Redesigning a 90-residue minibinder, one step at a time

The target is a DUF3168 domain-containing protein from Stappiaceae.

Target sequence: MSLSGVQTALRAGLFSLLKADGVLSGLLGPDRIFETPPRADAFPYLVLESMETRPLLTEIGEGMVHTLALSVFSRKLSRDEAAQAAGRAAEVLMTGPVSLTGNRLVNLTLTSVLSRKLRDGRGYRASSSLRAVTEPLT
Starting binder, the first incumbent: GTSLQIGEVKNDPNKYYLEITKYGESKEDPDGFELLQILDKKDVKEDASDKEIIIAMLESNIESFKEMGLPEDEDIIEELEELLEELKNS

Here is the predicted structure of the unmutated complex.
């Protein structure tokens, strides 16, 4: 499977699981989980800000490593809403059954959660950084 | 100021956590942040000191942010690199 094909499969599998989680949708409100930034005011919201993929260097040479940033944007006066949702999103992905077309998710681990005020001073961004390893099924 | 706390993850004894809190000076100057980082114990030497663990975790997190390449994280990378240099020189 091509590089873009594995990224498409990974994105679809992760967001299917995120959108199914009632706790996360309770934190964000309905229809607040996006693969690309929304145009309209829809705060709070979760978006995939980055997915970087590289080959896993092994003797077999077929696996991929993906570095992900899942970010929540909030207009609240504290970082808690954004941070709680970003943390819940990471937990959902690490504990849930992620299904990938043509690939197996070998592992997915949380590497960090960053929270800070937005540069316009009007809310917070919290990002969960994750590392995923995938292998093709065939 | 900057506050650092390290420890072991309560529900996963194979992992360290590092919590960094940078405090802003006021509401009108809100450049503070909170960063929680996780690192597998197997990624540091067995007899590492707290300082050596913190350095390893900072190096790992800086590389992760650089790999993600988000413009929004560039000043965080700079802050972490400054902290890393202070720890290495202390």
């Amino acid at each position: 499977m091509s590089l873009s094909g594995v990224q498409t499969a990974l994105r679809a599998g992760l967001f299917s699981l995120l959108k199914a989680d009632g706790v996360l949708s309770g934190l964000l409100g309905p229809d607040r989980i996006f693969e690309t930034p929304p145009r309209a005011d829809a705060f709070p919201y979760l978006v995939l800000e980055s997915m970087e993929t590289r080959p896993l260097l092994t003797e077999i040479g077929e696996g991929m490593v993906h570095t992900l940033a899942l970010s929540v944007f909030s207009r609240k006066l504290s970082r808690d809403e954004a941070a709680q949702a970003a943390g819940r999103a990471a937990e959902v992905l690490m504990t849930g059954p992620v299904s990938l077309t043509g690939n197996r998710l070998v592992n997915l681990t949380l590497t960090s959660v960053l929270s800070r005020k937005l540069r316009d001073g009007r809310g917070y961004r919290a990002s969960s950084s994750l590392r995923a390893v995938t292998e093709p099924l065939t | 100021g900057t506050s650092l706390q390290i420890g072991e993850v309560k529900n996963d004894p194979n992992k360290y956590y590092l919590e960094i809190t940078k405090y802003g000076e006021s509401k009108e100057d809100p450049d503070g942040f909170e960063l929680l980082q996780i690192l597998d114990k197997k990624d540091v030497k067995e007899d590492a000191s707290d300082k050596e663990i913190i350095i390893a975790m900072l190096e790992s997190n800086i590389e992760s942010f650089k790999e993600m390449g988000l413009p929004e994280d560039e000043d965080i990378i700079e802050e972490l690199e400054e902290l890393l240099e202070e720890l290495k020189n202390s």

Every structure and every binding effect described here was computed, not measured in a laboratory.

Step 1. The first mutations were K27R/I76M. Lys27, in a binder loop, had no steady contact with the target, while Ile76, in the second helix, packed against the target's Leu114 and Arg116. The outcome of K27R/I76M for predicted engagement of the target was essentially no change, so the incumbent stayed. Met76 kept Leu114 but lost Arg116. Arg27 gained a backbone hydrogen bond to the target's Arg79, though it also brought a like charge close to it. These small gains and losses may simply have offset each other.

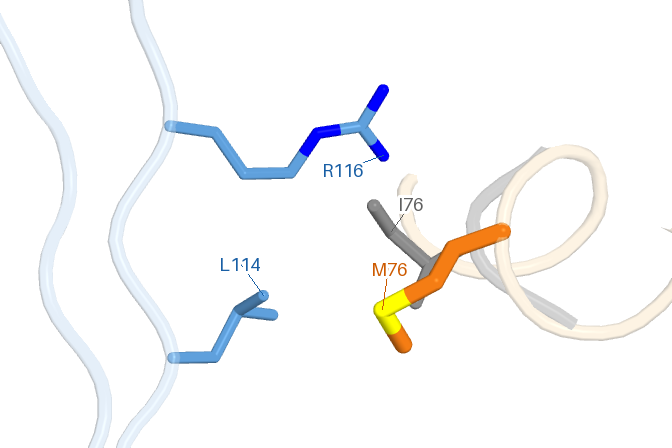
Close-up of I76M with the target's Leu114 and Arg116; the old side chain is gray, the new one orange and the target's residues blue. Dashes in these pictures mark polar contacts in a single prediction; a bond that most other predictions lack is treated as absent in the text.

Step 2. Next came F33M/F65Y. Phe33 sits in the binder's third strand and Phe65 in its first helix, and both packed on the target's Leu114. Consider the pair together: it was predicted to worsen binding by a wide margin, and the incumbent stayed. The modelled binder shifted on the target, and neither new residue held a steady contact. Glu67 also lost its contacts with Arg54 and Thr67 of the target. Trading two greasy aromatic rings for a flexible chain and a more polar ring probably weakened the grip on Leu114, but the pair can't be split.

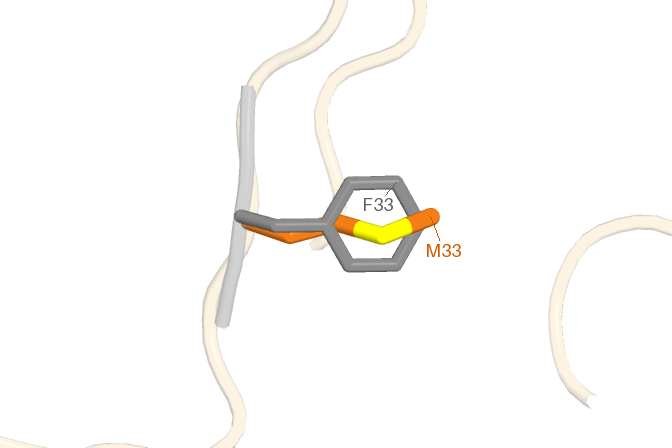
Close-up of F33M, with the old binder laid onto the new pose and no target residue close enough to be drawn.

Step 3. I38T/S64Q followed. Ile38, in the third strand, shared backbone hydrogen bonds with the target's Thr111. Ser64, in the first helix, only grazed Thr67 and Thr111. With I38T/S64Q made, binding to the target was likely to be far poorer, according to the prediction, and the incumbent stayed. The model could not place this binder reliably, so its contacts explain nothing. One possible factor is that threonine is more polar than isoleucine.

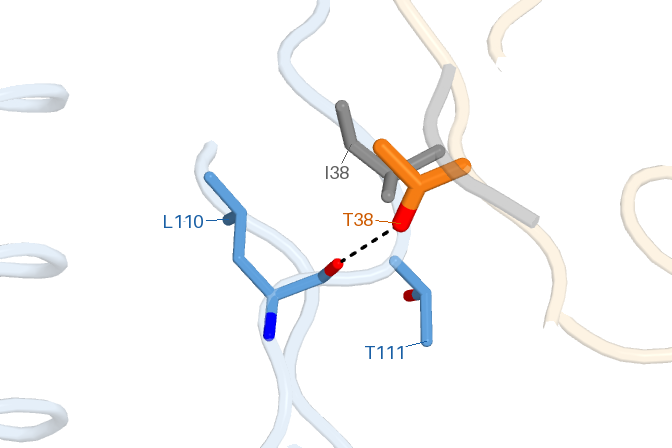
Close-up of I38T with the target's Leu110 and Thr111.

Step 4. L35M/L70A changed two leucines. Leu35, in the third strand, packed on the target's Leu114; Leu70, in a loop, packed on Glu49 and Ser50. The pair was a predicted loss for binding, and the incumbent stayed. Met35 still covered Leu114, but Ala70 touched nothing steadily, and neighboring Glu67 and Met68 each lost a contact. The shortened side chain at 70 is the likelier culprit, though the two mutations were never separated.

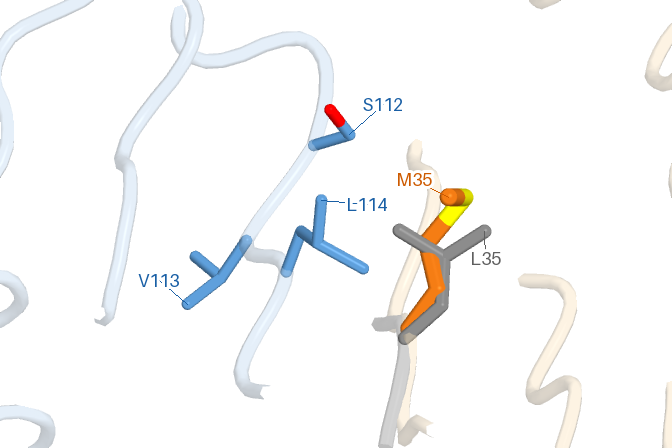
Close-up of L35M with the target's Ser112, Val113 and Leu114.

Step 5. I38T returned, this time with F65Q. In the incumbent, Ile38 paired with Thr111 through the backbone and Phe65 packed on Leu114. I38T/F65Q in the binder was expected to lower affinity for the target, so the incumbent stayed. Thr38 and Gln65 made only glancing contacts, while Gln37 picked up packing on the target's Ser112. Both mutations swapped a greasy side chain for a more polar one, which may be why the modelled contacts loosened.

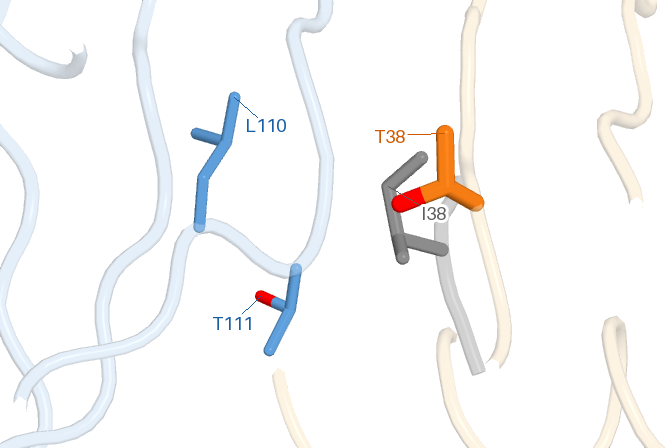
Close-up of I38T with the target's Leu110 and Thr111.

Step 6. P30Q/D31H altered the loop before the third strand. Pro30 brushed the target's Lys117, and Asp31 had no steady contact. With both in place, binding dropped steeply, per the model, and the incumbent stayed. The binder shifted, neither new residue found a steady contact, and Glu67 and Met68 lost contacts with Thr67 and Ser50. The local contacts were too slight to account for so large a predicted effect.

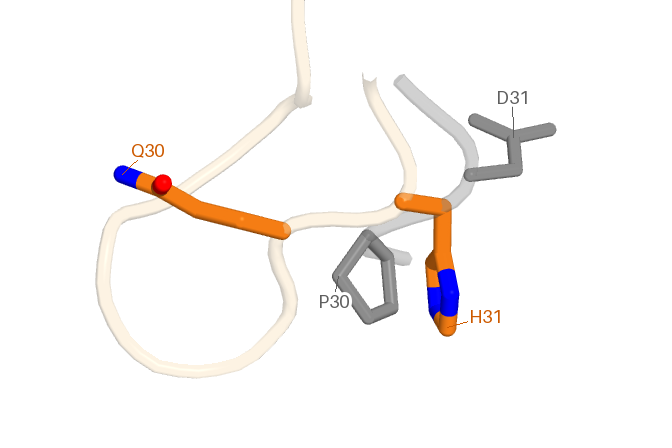
Close-up of P30Q and D31H, with the old binder laid onto the new pose and no target residue close enough to be drawn.

Step 7. I38L/N61D revisited position 38, where isoleucine held the backbone pairing with Thr111. Asn61, in the first helix, lightly touched Thr111 and Ser112. The outcome for predicted engagement of the target was no real change, and the incumbent stayed. Leu38 kept the backbone pairing and added packing on the target's Leu110; Asp61 touched the same residues as before. Leucine is about as greasy as isoleucine, which fits the even result.

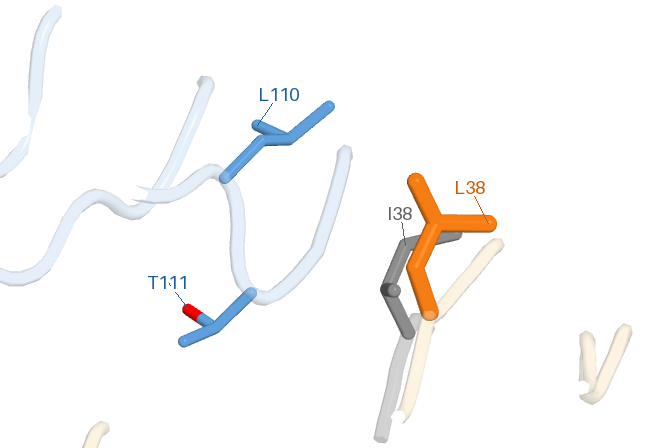
Close-up of I38L with the target's Leu110 and Thr111.

Step 8. I38N/I76W changed the strand and the second helix together. Ile38 contributed its backbone pairing with Thr111, and Ile76 its packing on Leu114 and Arg116. Consider the two as a unit: they were predicted to worsen binding severely, and the incumbent stayed. No trustworthy placement came out of the model, so no new contacts can be read. Polar asparagine in a greasy strand position and bulky tryptophan on the helix are both plausible causes.

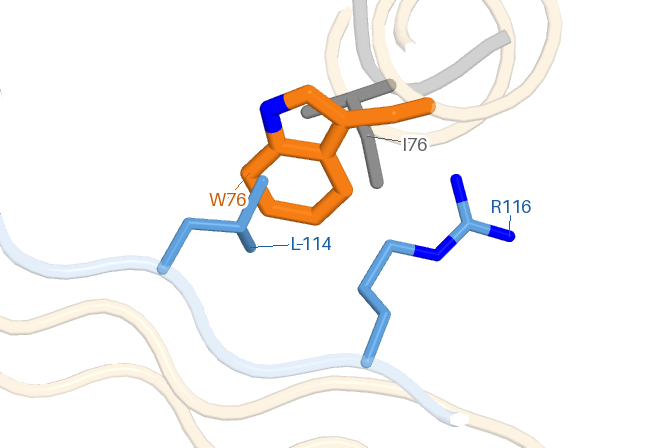
Close-up of I76W with the target's Leu114 and Arg116.

Step 9. E34D/L36K stayed within the third strand. Glu34 packed on the target's Arg79, formed a salt bridge with it, and paired with Ser115 through the backbone. Leu36 contributed backbone pairing with Val113. With E34D/L36K made, predicted binding was likely to be comparable, and the incumbent stayed. Asp34 lost the salt bridge but kept its other contacts, and Lys36 kept its pairing. Backbone bonds don't depend directly on the side chain, which may explain the tolerance.

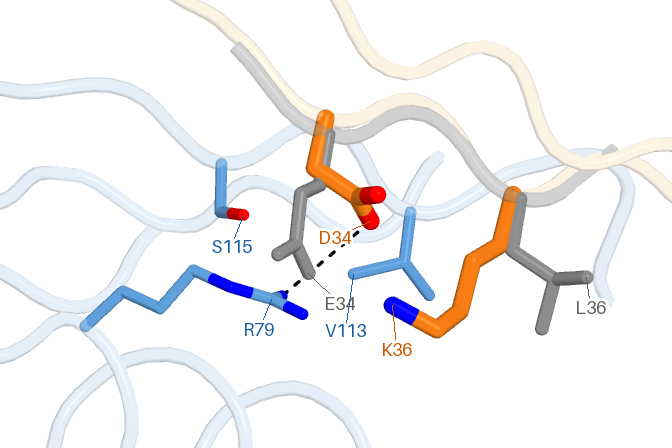
Close-up of E34D and L36K with the target's Arg79, Val113 and Ser115.

Step 10. G32D/F65A came next. Gly32, in the loop, lightly touched Arg79, Arg116 and Lys117 of the target, while Phe65 packed on Leu114. The pair was a predicted loss for binding, and the incumbent stayed. Asp32 made the same light contacts, but Ala65 had no steady one, and Glu67 and Met68 lost contacts nearby. Alanine is probably too small to replace the ring, although G32D was not tested alone.

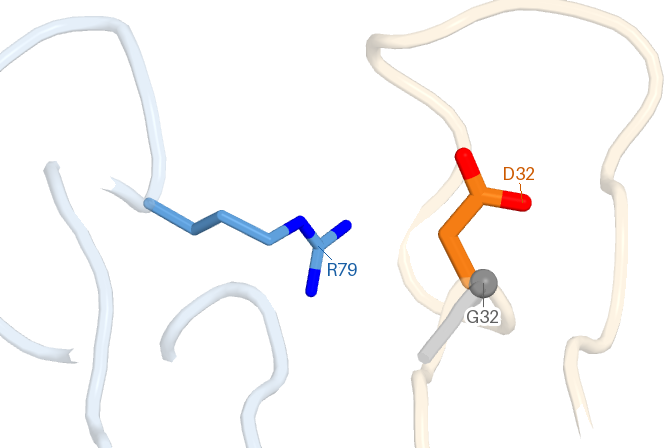
Close-up of G32D with the target's Arg79.

Step 11. N61H/E67Q both fell in the first helix. Asn61 grazed Thr111 and Ser112, whereas Glu67 made a salt bridge with the target's Arg54 and a hydrogen bond to Thr67, and packed on Thr67. The pair was expected to lower affinity for the target greatly, and the incumbent stayed. His61 gained a hydrogen bond to Ser112 and packed on it, but Gln67 only skimmed its old partners. Glutamine is neutral and cannot form the salt bridge, a likely part of the loss.

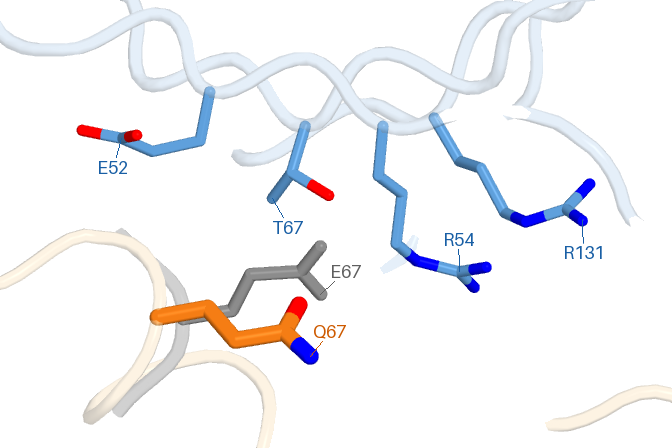
Close-up of E67Q with the target's Glu52, Arg54, Thr67 and Arg131.

Step 12. L70R/I76E put charges at two greasy positions. Leu70 packed on Glu49 and Ser50, and Ile76 on Leu114 and Arg116. With this pair, binding fell sharply, per the model, and the incumbent stayed. That came despite new salt bridges from Arg70 to Glu49 and from Glu76 to Arg116. Arg70 also lay near the target's Arg125, and that repulsion may have contributed.

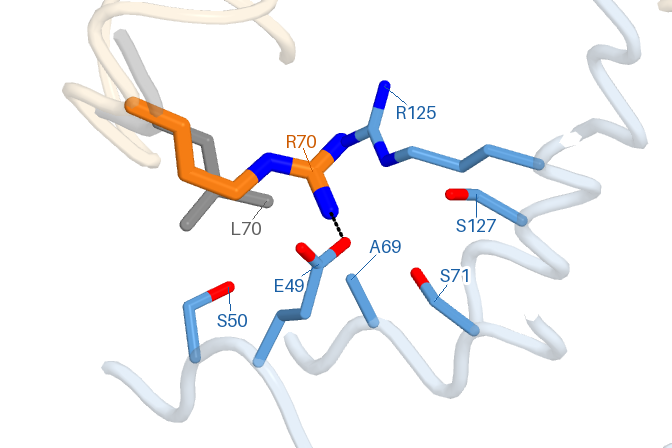
Close-up of L70R with the target's Glu49, Ser50, Ala69, Ser71, Arg125 and Ser127.

Step 13. F33V/F65K again changed both phenylalanines that packed on Leu114. The outcome for predicted engagement of the target was a heavy loss, and the incumbent stayed. Val33 packed on Arg116 instead, and Lys65 only grazed Leu114. Asp31 gained a salt bridge with Lys117, yet Glu67 lost its contacts with Thr67. Less greasy cover over Leu114 is the probable reason, with the blame still shared between the two.

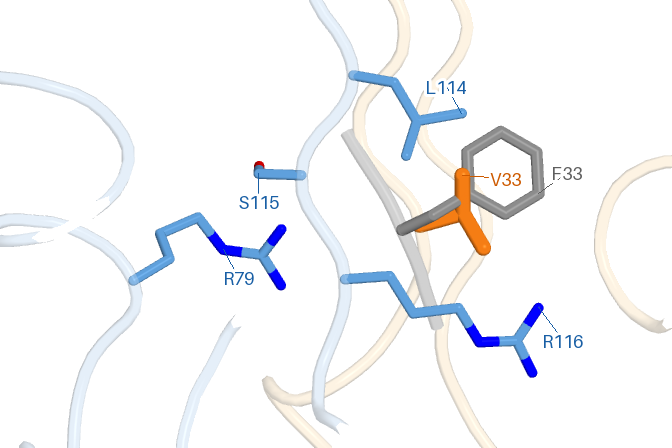
Close-up of F33V with the target's Arg79, Leu114, Ser115 and Arg116.

Step 14. M68I/D73F was tried next. Met68, in the first helix, made a backbone hydrogen bond to Ser50 and packed on Thr67, Ala69 and Ser129. Asp73, in the second helix, formed a salt bridge with Arg125. Consider the pair together: it was predicted to improve binding, so both mutations were carried forward in a new incumbent. Ile68 kept all but the Ser129 contact. Phe73 packed on Leu114 and Ser127, while Glu72 took up a salt bridge with Arg125. The added aromatic surface on Leu114 may have helped.

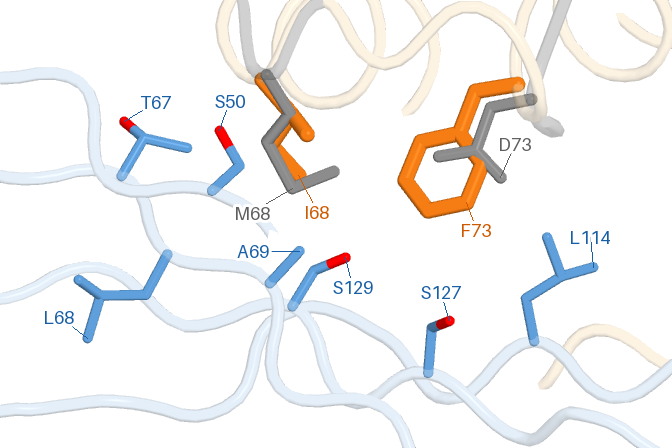
Close-up of M68I and D73F with the target's Ser50, Thr67, Leu68, Ala69, Leu114, Ser127 and Ser129.

Step 15. E34D/E72D shortened two acids. Glu34 now packed on Arg79 and paired with Ser115. Glu72 bridged to Arg125 and made a backbone hydrogen bond to Arg116, but sat close to the target's like-charged Glu49. With E34D/E72D made, predicted binding was likely to be better, and both joined the incumbent. Asp72 bridged to both Arg119 and Arg125 and no longer crowded Glu49, a plausible source of the gain. Asp34 kept only its backbone pairing.

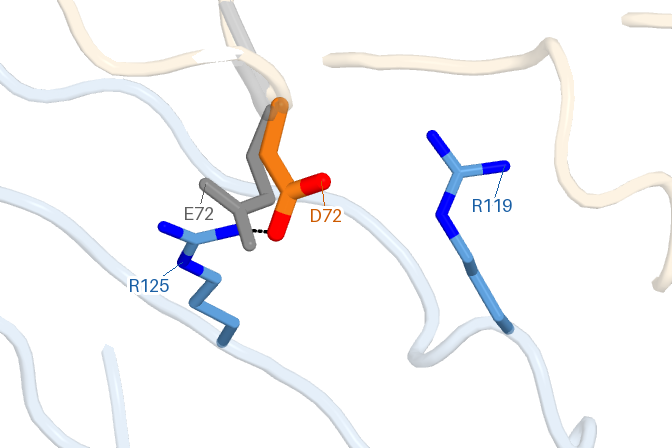
Close-up of E72D with the target's Arg119 and Arg125.

Step 16. E28N/I76E paired a loop residue without steady contacts, Glu28, with Ile76, which packed on Leu114 and Arg116. The pair was a predicted loss for binding, and the incumbent stayed. Asn28 still touched nothing steadily. Glu76 gained a salt bridge with Arg116 but gave up Leu114, and Glu67 lost its contacts with Thr67. A charged side chain is a poor match for greasy Leu114, which may outweigh the added bridge.

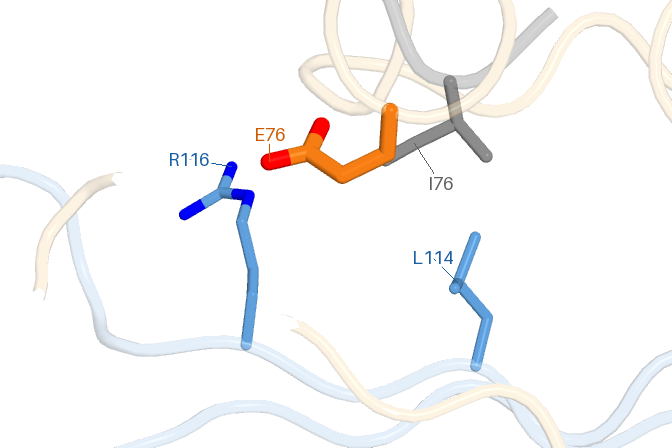
Close-up of I76E with the target's Leu114 and Arg116.

Step 17. E28Y/I38V followed. Glu28 again had no steady contact, while Ile38 now packed on Leu110 as well as pairing with Thr111. The pair was expected to leave affinity for the target about where it was, and the incumbent stayed. Tyr28 reached nothing steadily. Val38 lost the Leu110 packing but kept the backbone pairing, and its greasy character may have been enough.

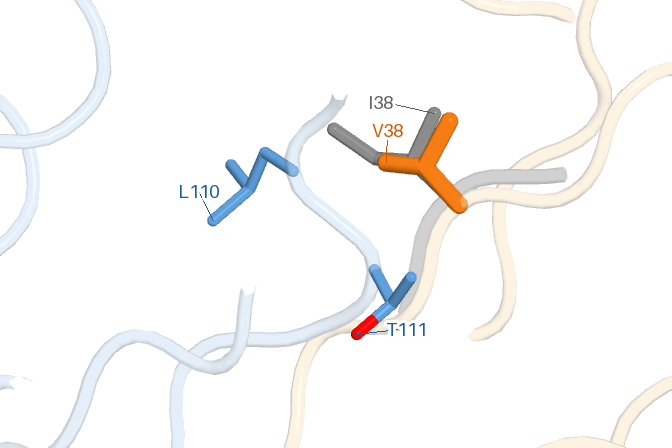
Close-up of I38V with the target's Leu110 and Thr111.

Step 18. E67Q/D72L removed two negative charges. Glu67 held Arg54 and Thr67; Asp72 held Arg119 and Arg125, plus its backbone bond to Arg116. With both mutations, binding dropped steeply, per the model, and the incumbent stayed. The binder settled in a different pose, where neither new residue had a steady contact. Neither can bridge to an arginine, a likely reason for the joint loss.

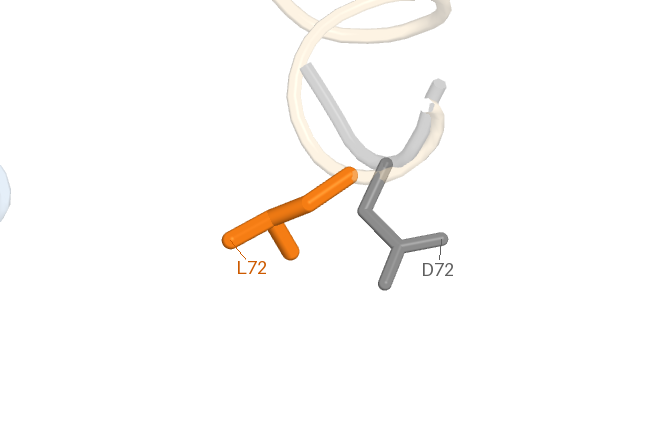
Close-up of D72L, with the old binder laid onto the new pose and no target residue close enough to be drawn.

Step 19. P30T/Q37I were the mutations here. Pro30, in the loop, had no steady contact, and Gln37, in the third strand, lightly touched Thr111 and Ser112. The outcome for predicted engagement of the target was an improvement, and both were carried forward. Thr30 packed on Lys117, while Ile37 touched the same residues as before. The new loop contact may have contributed, but the contacts don't show what Ile37 added.

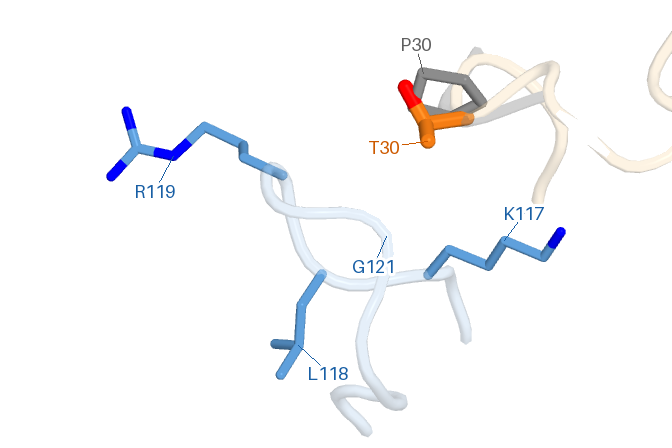
Close-up of P30T with the target's Lys117, Leu118, Arg119 and Gly121.

That was the last step, and its design is the overall best, predicted to bind far better than the start. It carries P30T, E34D, Q37I, M68I, E72D and D73F.

Final binder: GTSLQIGEVKNDPNKYYLEITKYGESKEDTDGFDLLIILDKKDVKEDASDKEIIIAMLESNIESFKEIGLPDFEDIIEELEELLEELKNS

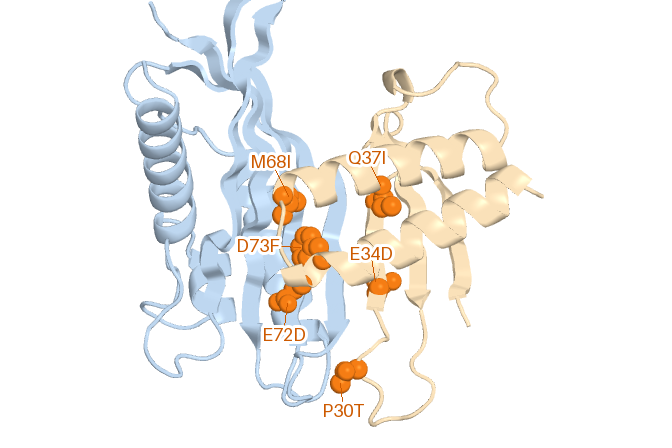
The whole final complex, with the target in pale blue, the binder in pale orange, and the side chains that differ from the start as orange spheres.

What does this target want from a binder? The predictions favor a greasy cluster over the target's Leu114, built from Phe33, Leu35, Phe65, Phe73 and Ile76. Position 65 looks demanding: tyrosine, glutamine, alanine and lysine all appeared in losing pairs. Position 33 looks similar, but it was only ever changed alongside 65. At 76, methionine was tolerated, while tryptophan and glutamate came with losses, glutamate even with its new salt bridge.

Along the edge strand, position 38 favors a greasy aliphatic side chain. Leucine and valine held level; threonine and asparagine came only with losses. Leucine at 70 also seems worth keeping, since alanine and arginine there both accompanied losses.

Around this cluster, the predictions favor acids facing the target's arginines: Glu67 toward Arg54, Asp72 toward Arg119 and Arg125, and Asp75 toward Arg116. Glutamine at 67 was in a losing pair both times. At 34, either acid seems workable opposite Arg79. Not every acid is essential, though, because replacing Asp73 with phenylalanine was part of a predicted gain.

The things to avoid are polar or charged replacements in the greasy cluster, lost acids at 67 and 72, and a positive charge at 70, near Arg125. The loop at 30 deserves care too: threonine came with a gain and glutamine with a large loss. Since every step changed two residues, these remain leanings rather than proven single-residue effects.